Biochemist: The target is a bacterial MIP18 family-like domain-containing protein: MINTETVLKALEDVVDPELGYSVVELGLIYRVKVEGKRVEIDFTLTSFGCPLADLLTADIEAAVRSLHPAAEPVTTLVWDPPWGPERMNEEARLDLGYPV

The starting antibody Fv, numbered sequentially along each chain, is: VH: QVQLVQSGAEVKKPGSSVKVSCKASGGTPRGVKYHWVRQAPGQGLEWMGGILPFLGFTDYNQRFKGRVTITADESTSTAYMELSSLRSEDTAVYYCARLYGRRGTVDNQDYWGQGTLVTVSS VL: DIVMTQTPLSLSVTPGQPASISCRSSQSLLLSSSNNYLHWYLQKPGQSPQLLIYFASNRASGVPDRFSGSGSGTDFTLKISRVEAEDVGVYYCMQSLYGPLTFGQGTKLEIK

A model of the two together, with the target as the first chain:
């Protein structure tokens, strides 16, 4: 079953290999919209020009397709608002050394 | 095996600036935050700030009120700390360090540079 | 700033005897019932500090099992079950939950 909850749960398996945390934990997923089999995902990166864009795009789309073979992921890399450490979940932020 | 090697001791006049380097060797991961900690003679430890090079974000102890600039050069695996408007109270040993490991990992080792003595005198 | 208060500030111990160092924070270091963001360091004479205990109770790599950490919230304890000559130095607690990161004043351990 494809809905926002199941999509976000699948995205918890998509890991930024430099930081070792999922795109969800890092707050990189800005929007998820599910319309039937079509799954729209807006995501960002921790810095402009990051070499991980293609890797994370591929992993995000694979995670969405893992929910259903007919799933149609539509990923968009966005830069507004700019990402900052405050977007991380609290445990990831503290583990990376950014106190409250 | 990670090693942090700092630049050598410096003697500075009041009002000047110092820039201390910290070079990492042994395959340092980019996703590790590096901290600067100083210790005045006979005194305790004082955190100055830190940088996570992959993210490029820094944070600072407000006690230094913009006198501290922390940067990193990923191409040379080197972090820098610059302290400006030096006073005699800034006489201290300056350390770069990884202070603690992550929760729930087997990586439970810190790394400290050897320290850099900065002496501020007229 | 979070104030970290250590007691005692100085400790003189006969080799083979236990030692105990207390650290109290001005605010709780326990986040959402998960872990305490409190760490212990030893600075031996003439050396850089080294991590002993992270997240209140976990020994760092290579630290002998005679060192143990305990406590939660605002009150923490470092214990050495049998002090050895190599344990001399200054012990610091440090909190990493609230910015700026802050250390205790240090506890100097000496051999009688």
């Amino acid at each position: 079953m494809i809905n926002t909850e199941t999509v976000l749960k699948a995205l918890e398996d998509v890991v930024d290999p430099e930081l070792g945390y999922s795109v969800v934990e890092l707050g990189l997923i800005y929007r998820v919209k599910v319309e039937g089999k079509r799954v729209e995902i807006d995501f960002t990166l921790t810095s402009f020009g990051c070499p991980l864009a293609d890797l994370l795009t591929a992993d995000i789309e694979a995670a969405v397709r893992s929910l259903h073979p007919a799933a149609e992921p539509v990923t968009t890399l966005v830069w507004d608002p700019p990402w900052g450490p405050e977007r991380m979940n609290e445990e990831a932020r503290l583990d990376l050394g950014y106190p409250v | 095996q990670v090693q942090l090697v700092q630049s050598g001791a410096e003697v500075k006049k009041p009002g000047s600036s110092v820039k201390v380097s910290c070079k990492a060797s042994g395959g340092t991961p980019r996703g590790v935050k590096y901290h600067w900690v100083r210790q005045a003679p006979g005194q305790g430890l004082e955190w100055m700030g830190g940088i996570l090079p992959f993210l490029g974000f820094t944070d600072y102890n407000q006690r230094f009120k913009g006198r501290v600039t922390i940067t990193a050069d990923e191409s040379t695996s080197t972090a820098y700390m610059e302290l400006s408007s030096l006073r005699s109270e800034d006489t201290a040993v300056y350390y770069c360090a990884r202070l603690y490991g992550r929760r729930g990992t087997v990586d439970n080792q810190d790394y400290w540079g050897q320290g850099t003595l900065v002496t501020v005198s007229s | 700033d979070i104030v970290m208060t250590q007691t005692p500030l100085s400790l003189s111990v006969t080799p083979g005897q236990p030692a105990s160092i207390s650290c109290r924070s001005s605010q709780s270091l326990l986040l959402s019932s998960s872990n305490n963001y409190l760490h212990w360091y030893l600075q031996k004479p003439g050396q850089s500090p080294q991590l002993l205990i992270y997240f209140a109770s976990n020994r760092a790599s290579g630290v002998p099992d005679r060192f143990s950490g305990s406590g939660s919230g605002t009150d923490f304890t470092l214990k050495i079950s049998r002090v050895e000559a190599e344990d001399v130095g200054v012990y610091y607690c440090m909190q990493s939950l609230y910015g700026p990161l802050t250390f205790g004043q240090g506890t100097k351990l000496e051999i009688k």

Structural biologist: Every structure and binding effect here is computed, not measured.

Biochemist: What does HC G104R do in the first round?

Structural biologist: It is predicted to improve binding, and this design becomes the parent. Glycine at this CDR-H3 position has no lasting contact. Arginine forms a salt bridge with target Glu25, rests against Val15 and hydrogen-bonds to the Glu12 backbone, while its main chain pairs with that of Gly20. A long, positive side chain seems to suit this acidic patch.

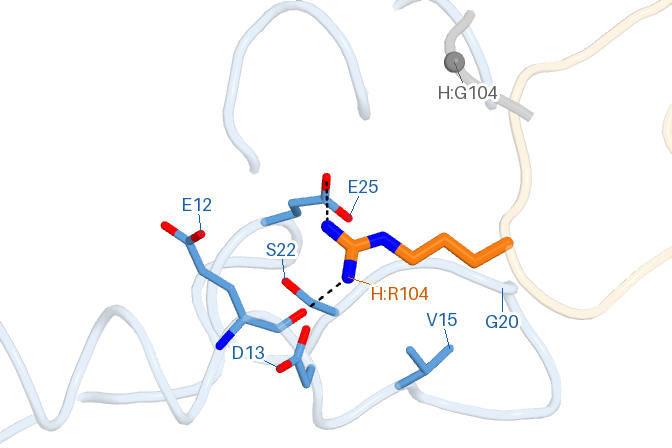
HC G104R near target Glu12, Val15, Gly20 and Glu25, with the old binder laid onto the new pose, the old side chain gray, the new orange and target residues blue. These views use one predicted model apiece and draw its polar contacts as dashes; some don't hold up in repeat predictions, and the text doesn't count them.

Biochemist: What about HC L55V, HC G101D and LC L31R together?

Structural biologist: Predicted binding is weaker, so the parent stays. In CDR-H2, HC Leu55 touches target Leu19, Thr46, Trp83 and Tyr98; the shorter valine keeps only Thr46 and Trp83. HC Asp101 brings negative charge near target Asp95, and LC Arg31 trades contact with target Leu94 for a salt bridge to Glu90. Lost hydrophobic packing may matter, but no substitution is isolated.

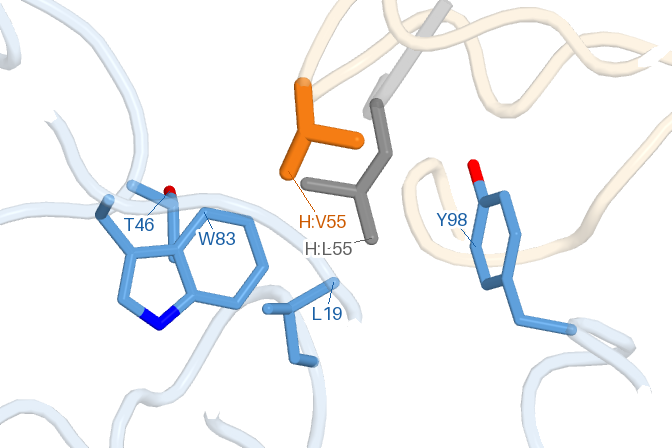
HC L55V among target Leu19, Thr46, Trp83 and Tyr98.

Biochemist: And LC Y37R?

Structural biologist: The predicted effect is positive, and it carries forward. Tyrosine in CDR-L1 lies against target Leu94. Arginine retains that contact and adds salt bridges to Glu91 and Asp95 on the same helix. Its aliphatic stem and charged tip appear to match this partly hydrophobic, partly acidic surface.

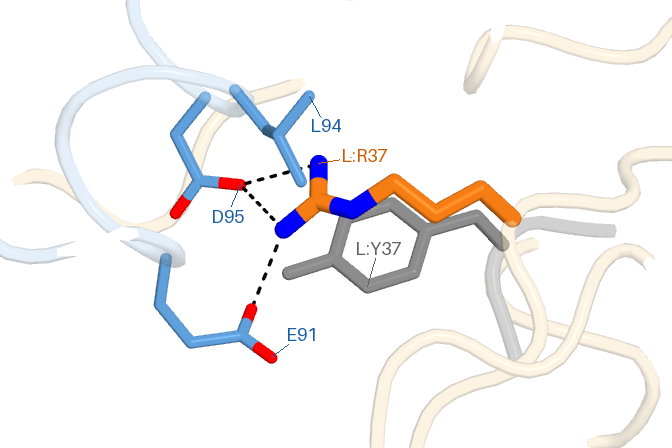
LC Y37R beside target Glu91, Leu94 and Asp95.

Biochemist: How does HC L55F fare?

Structural biologist: It is predicted to impair binding and is dropped. Phenylalanine still meets target Leu19, Trp83 and Tyr98, but loses Thr46. Both residues are hydrophobic, so leucine's shape probably fits better.

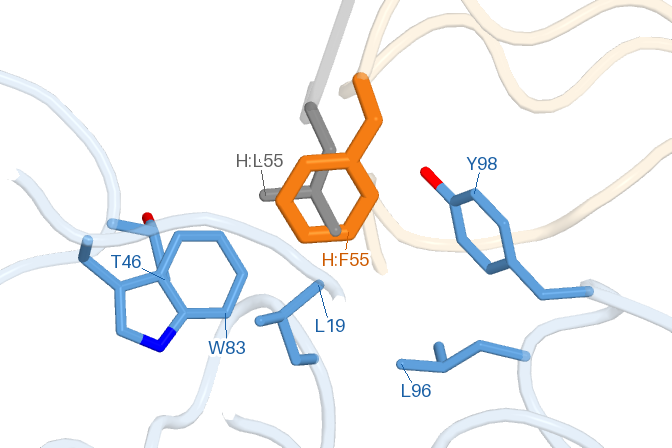
HC L55F with target Leu19, Thr46, Trp83, Leu96 and Tyr98.

Biochemist: What happens with HC L55H, LC L97F and LC G99D?

Structural biologist: The design is far less likely to bind, by the model, and the parent stands. HC His55 keeps target Tyr98 and hydrogen-bonds to the Leu96 backbone, but gives up Leu19, Thr46 and Trp83. In CDR-L3, LC Phe97 loses leucine's packing and backbone pairing with target Val100, and LC Asp99 finds no stable partner. Either loop could be responsible.

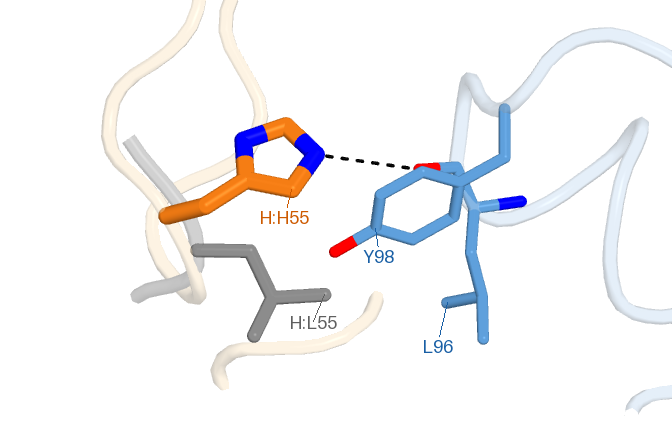
HC L55H near target Leu96 and Tyr98, with the old binder laid onto the new pose.

Biochemist: And HC G31T, in CDR-H1?

Structural biologist: Predicted binding is much weaker, so glycine stays. Its main chain hydrogen-bonds to that of target Glu18. Threonine loses this bond and leans on target Leu19, while HC Arg30 stops packing against Glu18 and HC Leu55 against Leu19. A branched side chain may disturb the loop's close approach.

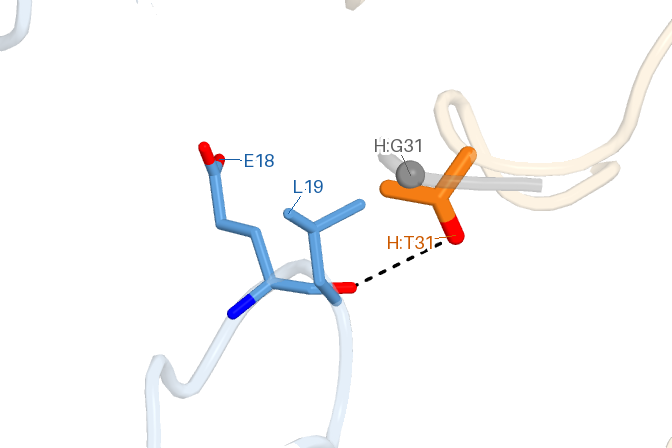
HC G31T beside target Glu18 and Leu19.

Biochemist: What comes of HC F54I, LC S34G and LC L97K?

Structural biologist: Together they are predicted to improve binding, and all three enter the parent. HC Ile54 keeps target Glu18 but releases Leu19. LC position 34 has no persistent contact either way. LC Lys97 lets go of target Leu94 but preserves packing and backbone pairing with Val100. Elsewhere, HC Leu52 gains target Leu96 and HC Thr105 gains target Gly20. These contacts don't clearly explain the improvement or single out a substitution.

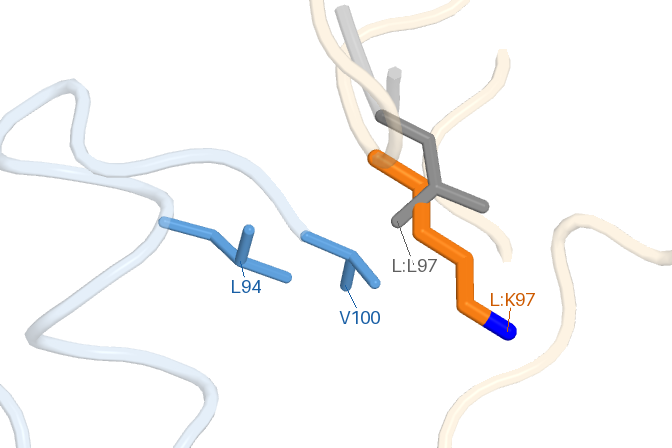
LC L97K with target Leu94 and Val100.

Biochemist: How about HC I54R, HC T105Y and LC R37I?

Structural biologist: The predicted effect is negative, and none is kept. HC Arg54 gains salt bridges to target Asp16 and Glu18, and HC Tyr105 touches target Val15 instead of Gly20. However, LC Ile37 loses the bridges to target Glu91 and Asp95 and only grazes Leu94. Given arginine's earlier benefit there, that loss plausibly outweighs the gains.

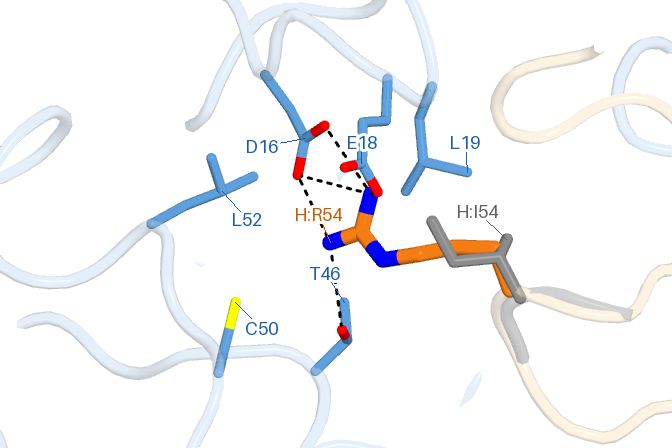
HC I54R near target Asp16, Glu18, Leu19 and Thr46.

Biochemist: What does LC Y98M do?

Structural biologist: It is predicted to impair binding greatly, so tyrosine remains. The ring rests on target Val100, whereas methionine makes no lasting contact. HC Leu52 and HC Leu55 also lose the target's own Tyr98, suggesting that the LC ring helps position the target's tail across both chains.

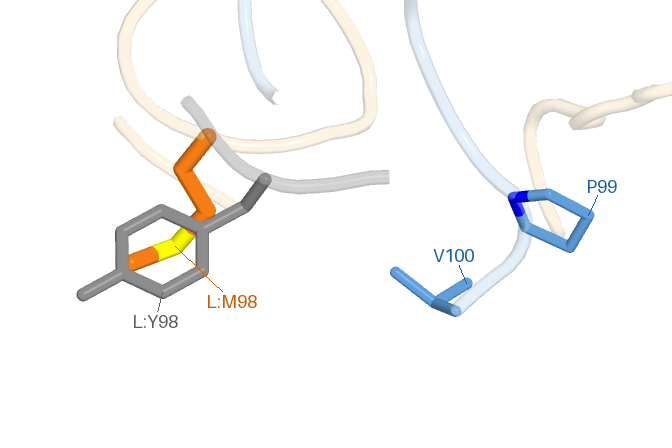
LC Y98M beside target Pro99 and Val100.

Biochemist: And the round with HC F57L, HC R104N and LC R37V?

Structural biologist: By the model, this design is far less likely to bind, and the parent is unchanged. HC Leu57 retains target Tyr98 and adds Pro85. HC Asn104 leaves the patch around target Glu25 for a hydrogen bond to the Asp95 backbone, while LC Val37 cannot bridge to target Glu91 or Asp95. Removing both arginines is a likely cause, though the substitutions' shares are unknown.

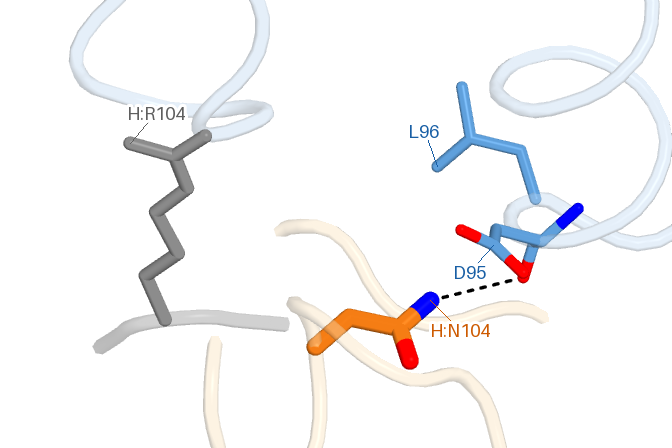
HC R104N near target Asp95 and Leu96, with the old binder laid onto the new pose.

Biochemist: What about LC G99Y?

Structural biologist: Predicted binding is weaker, and glycine is retained. Where glycine only skims the target's tail, tyrosine contacts target Gly97 and Pro99 and hydrogen-bonds to the Leu94 backbone. But LC Lys97 loses its backbone pairing with target Val100, and LC Tyr98 its packing there. The added bulk seems to cost its neighbours their hold.

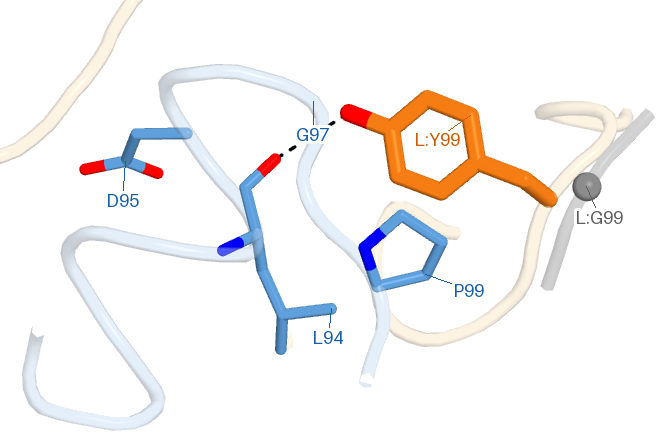
LC G99Y among target Leu94, Asp95, Gly97 and Pro99.

Biochemist: How does HC T105D compare?

Structural biologist: Predicted binding is about the same, so the parent stays. Threonine touches target Gly20, and aspartate has no regular partner. That contact may be dispensable, or offset by a new backbone hydrogen bond from HC Arg103 to target Tyr21.

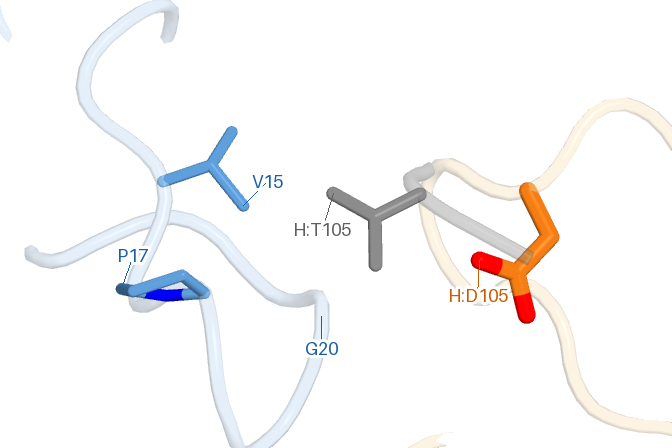
HC T105D near target Val15, Pro17 and Gly20.

Biochemist: And LC S96N?

Structural biologist: The predicted effect is essentially neutral, and serine stays. Both side chains merely brush target Leu94, which probably leaves little to gain or lose.

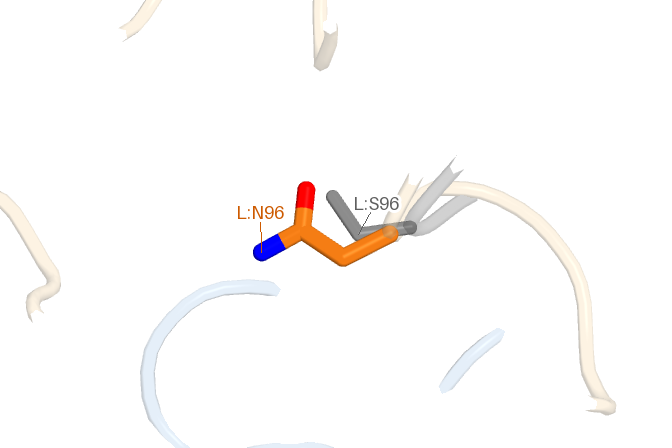
LC S96N, with no target residue close enough to be drawn.

Biochemist: What happens with HC D59N?

Structural biologist: The predicted effect is strongly negative, so aspartate is kept. This CDR-H2 residue only grazes target Gly97 and Pro99, and asparagine just Gly97, so direct contacts don't explain it. However, HC Lys33 loses its hydrogen bond to the target Gly97 backbone, and HC Leu52 and HC Leu55 lose target Tyr98. The negative charge might organize this surface, perhaps by positioning HC Lys33.

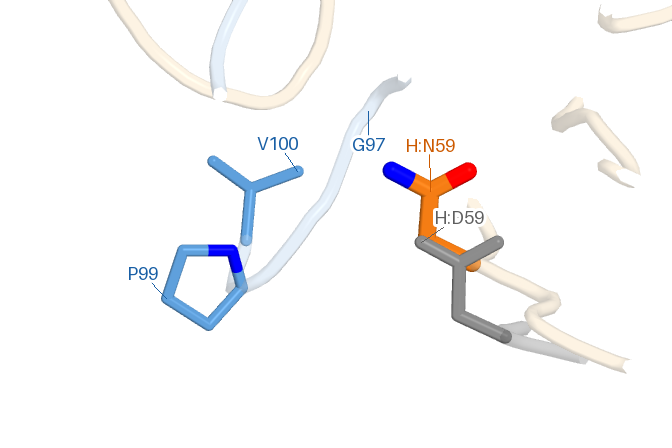
HC D59N beside target Gly97, Pro99 and Val100.

Biochemist: What about LC L31F, LC R37Y and LC Y98H?

Structural biologist: Predicted binding is far weaker, and none carries forward. LC Phe31 keeps leucine's contacts with target Glu90, Glu91 and Leu94. LC Tyr37 offers target Glu91 and Asp95 hydrogen bonds in place of salt bridges, and LC His98 loses target Val100. Earlier single substitutions make the latter two the suspects, although this round cannot separate them.

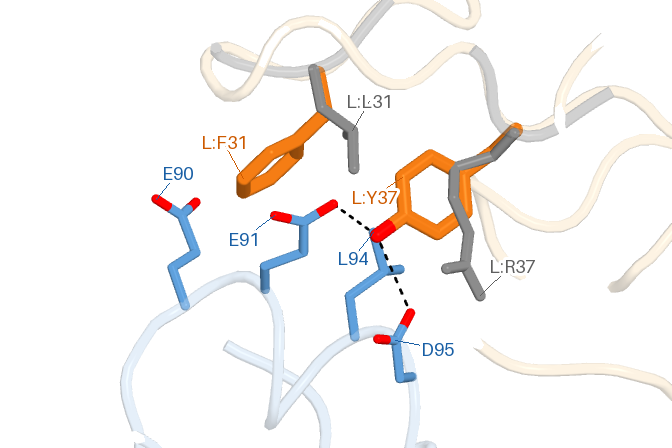
LC R37Y and LC L31F near target Glu90, Glu91, Leu94 and Asp95, with the old binder laid onto the new pose.

Biochemist: Which design is best overall?

Structural biologist: The parent carrying HC F54I, HC G104R, LC S34G, LC Y37R and LC L97K. Its predicted binding is far stronger than the starting design's, and its interface is modelled with confidence: VH: QVQLVQSGAEVKKPGSSVKVSCKASGGTPRGVKYHWVRQAPGQGLEWMGGILPILGFTDYNQRFKGRVTITADESTSTAYMELSSLRSEDTAVYYCARLYGRRRTVDNQDYWGQGTLVTVSS VL: DIVMTQTPLSLSVTPGQPASISCRSSQSLLLSSGNNRLHWYLQKPGQSPQLLIYFASNRASGVPDRFSGSGSGTDFTLKISRVEAEDVGVYYCMQSKYGPLTFGQGTKLEIK

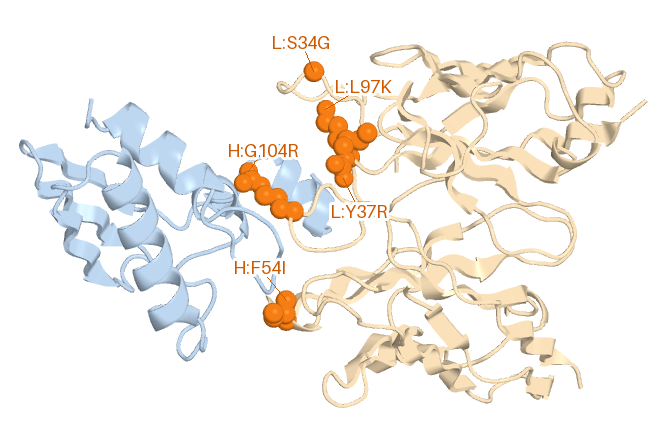
The whole final complex, with the target pale blue, the binder pale orange and side chains that differ from the start as orange spheres.

Biochemist: So what does this target want from a binder?

Structural biologist: The predictions favor long, positive side chains facing its acidic helices: HC Arg104 at target Glu25, and LC Arg37 at target Glu91 and Asp95, each supported by a single substitution. Among the hydrophobic contacts, they favor leucine at HC 55, between target Leu19, Thr46, Trp83 and Tyr98, and tyrosine at LC 98, against target Val100. The best design also pairs the LC Lys97 backbone with that valine.

They favor keeping glycine at HC 31 and LC 99, and aspartate at HC 59 despite its slight direct contact. They argue against adding bulk at those glycines, neutralizing that aspartate or reshaping HC Leu55. In these models, new contacts, even salt bridges, often fail to compensate when established ones are lost.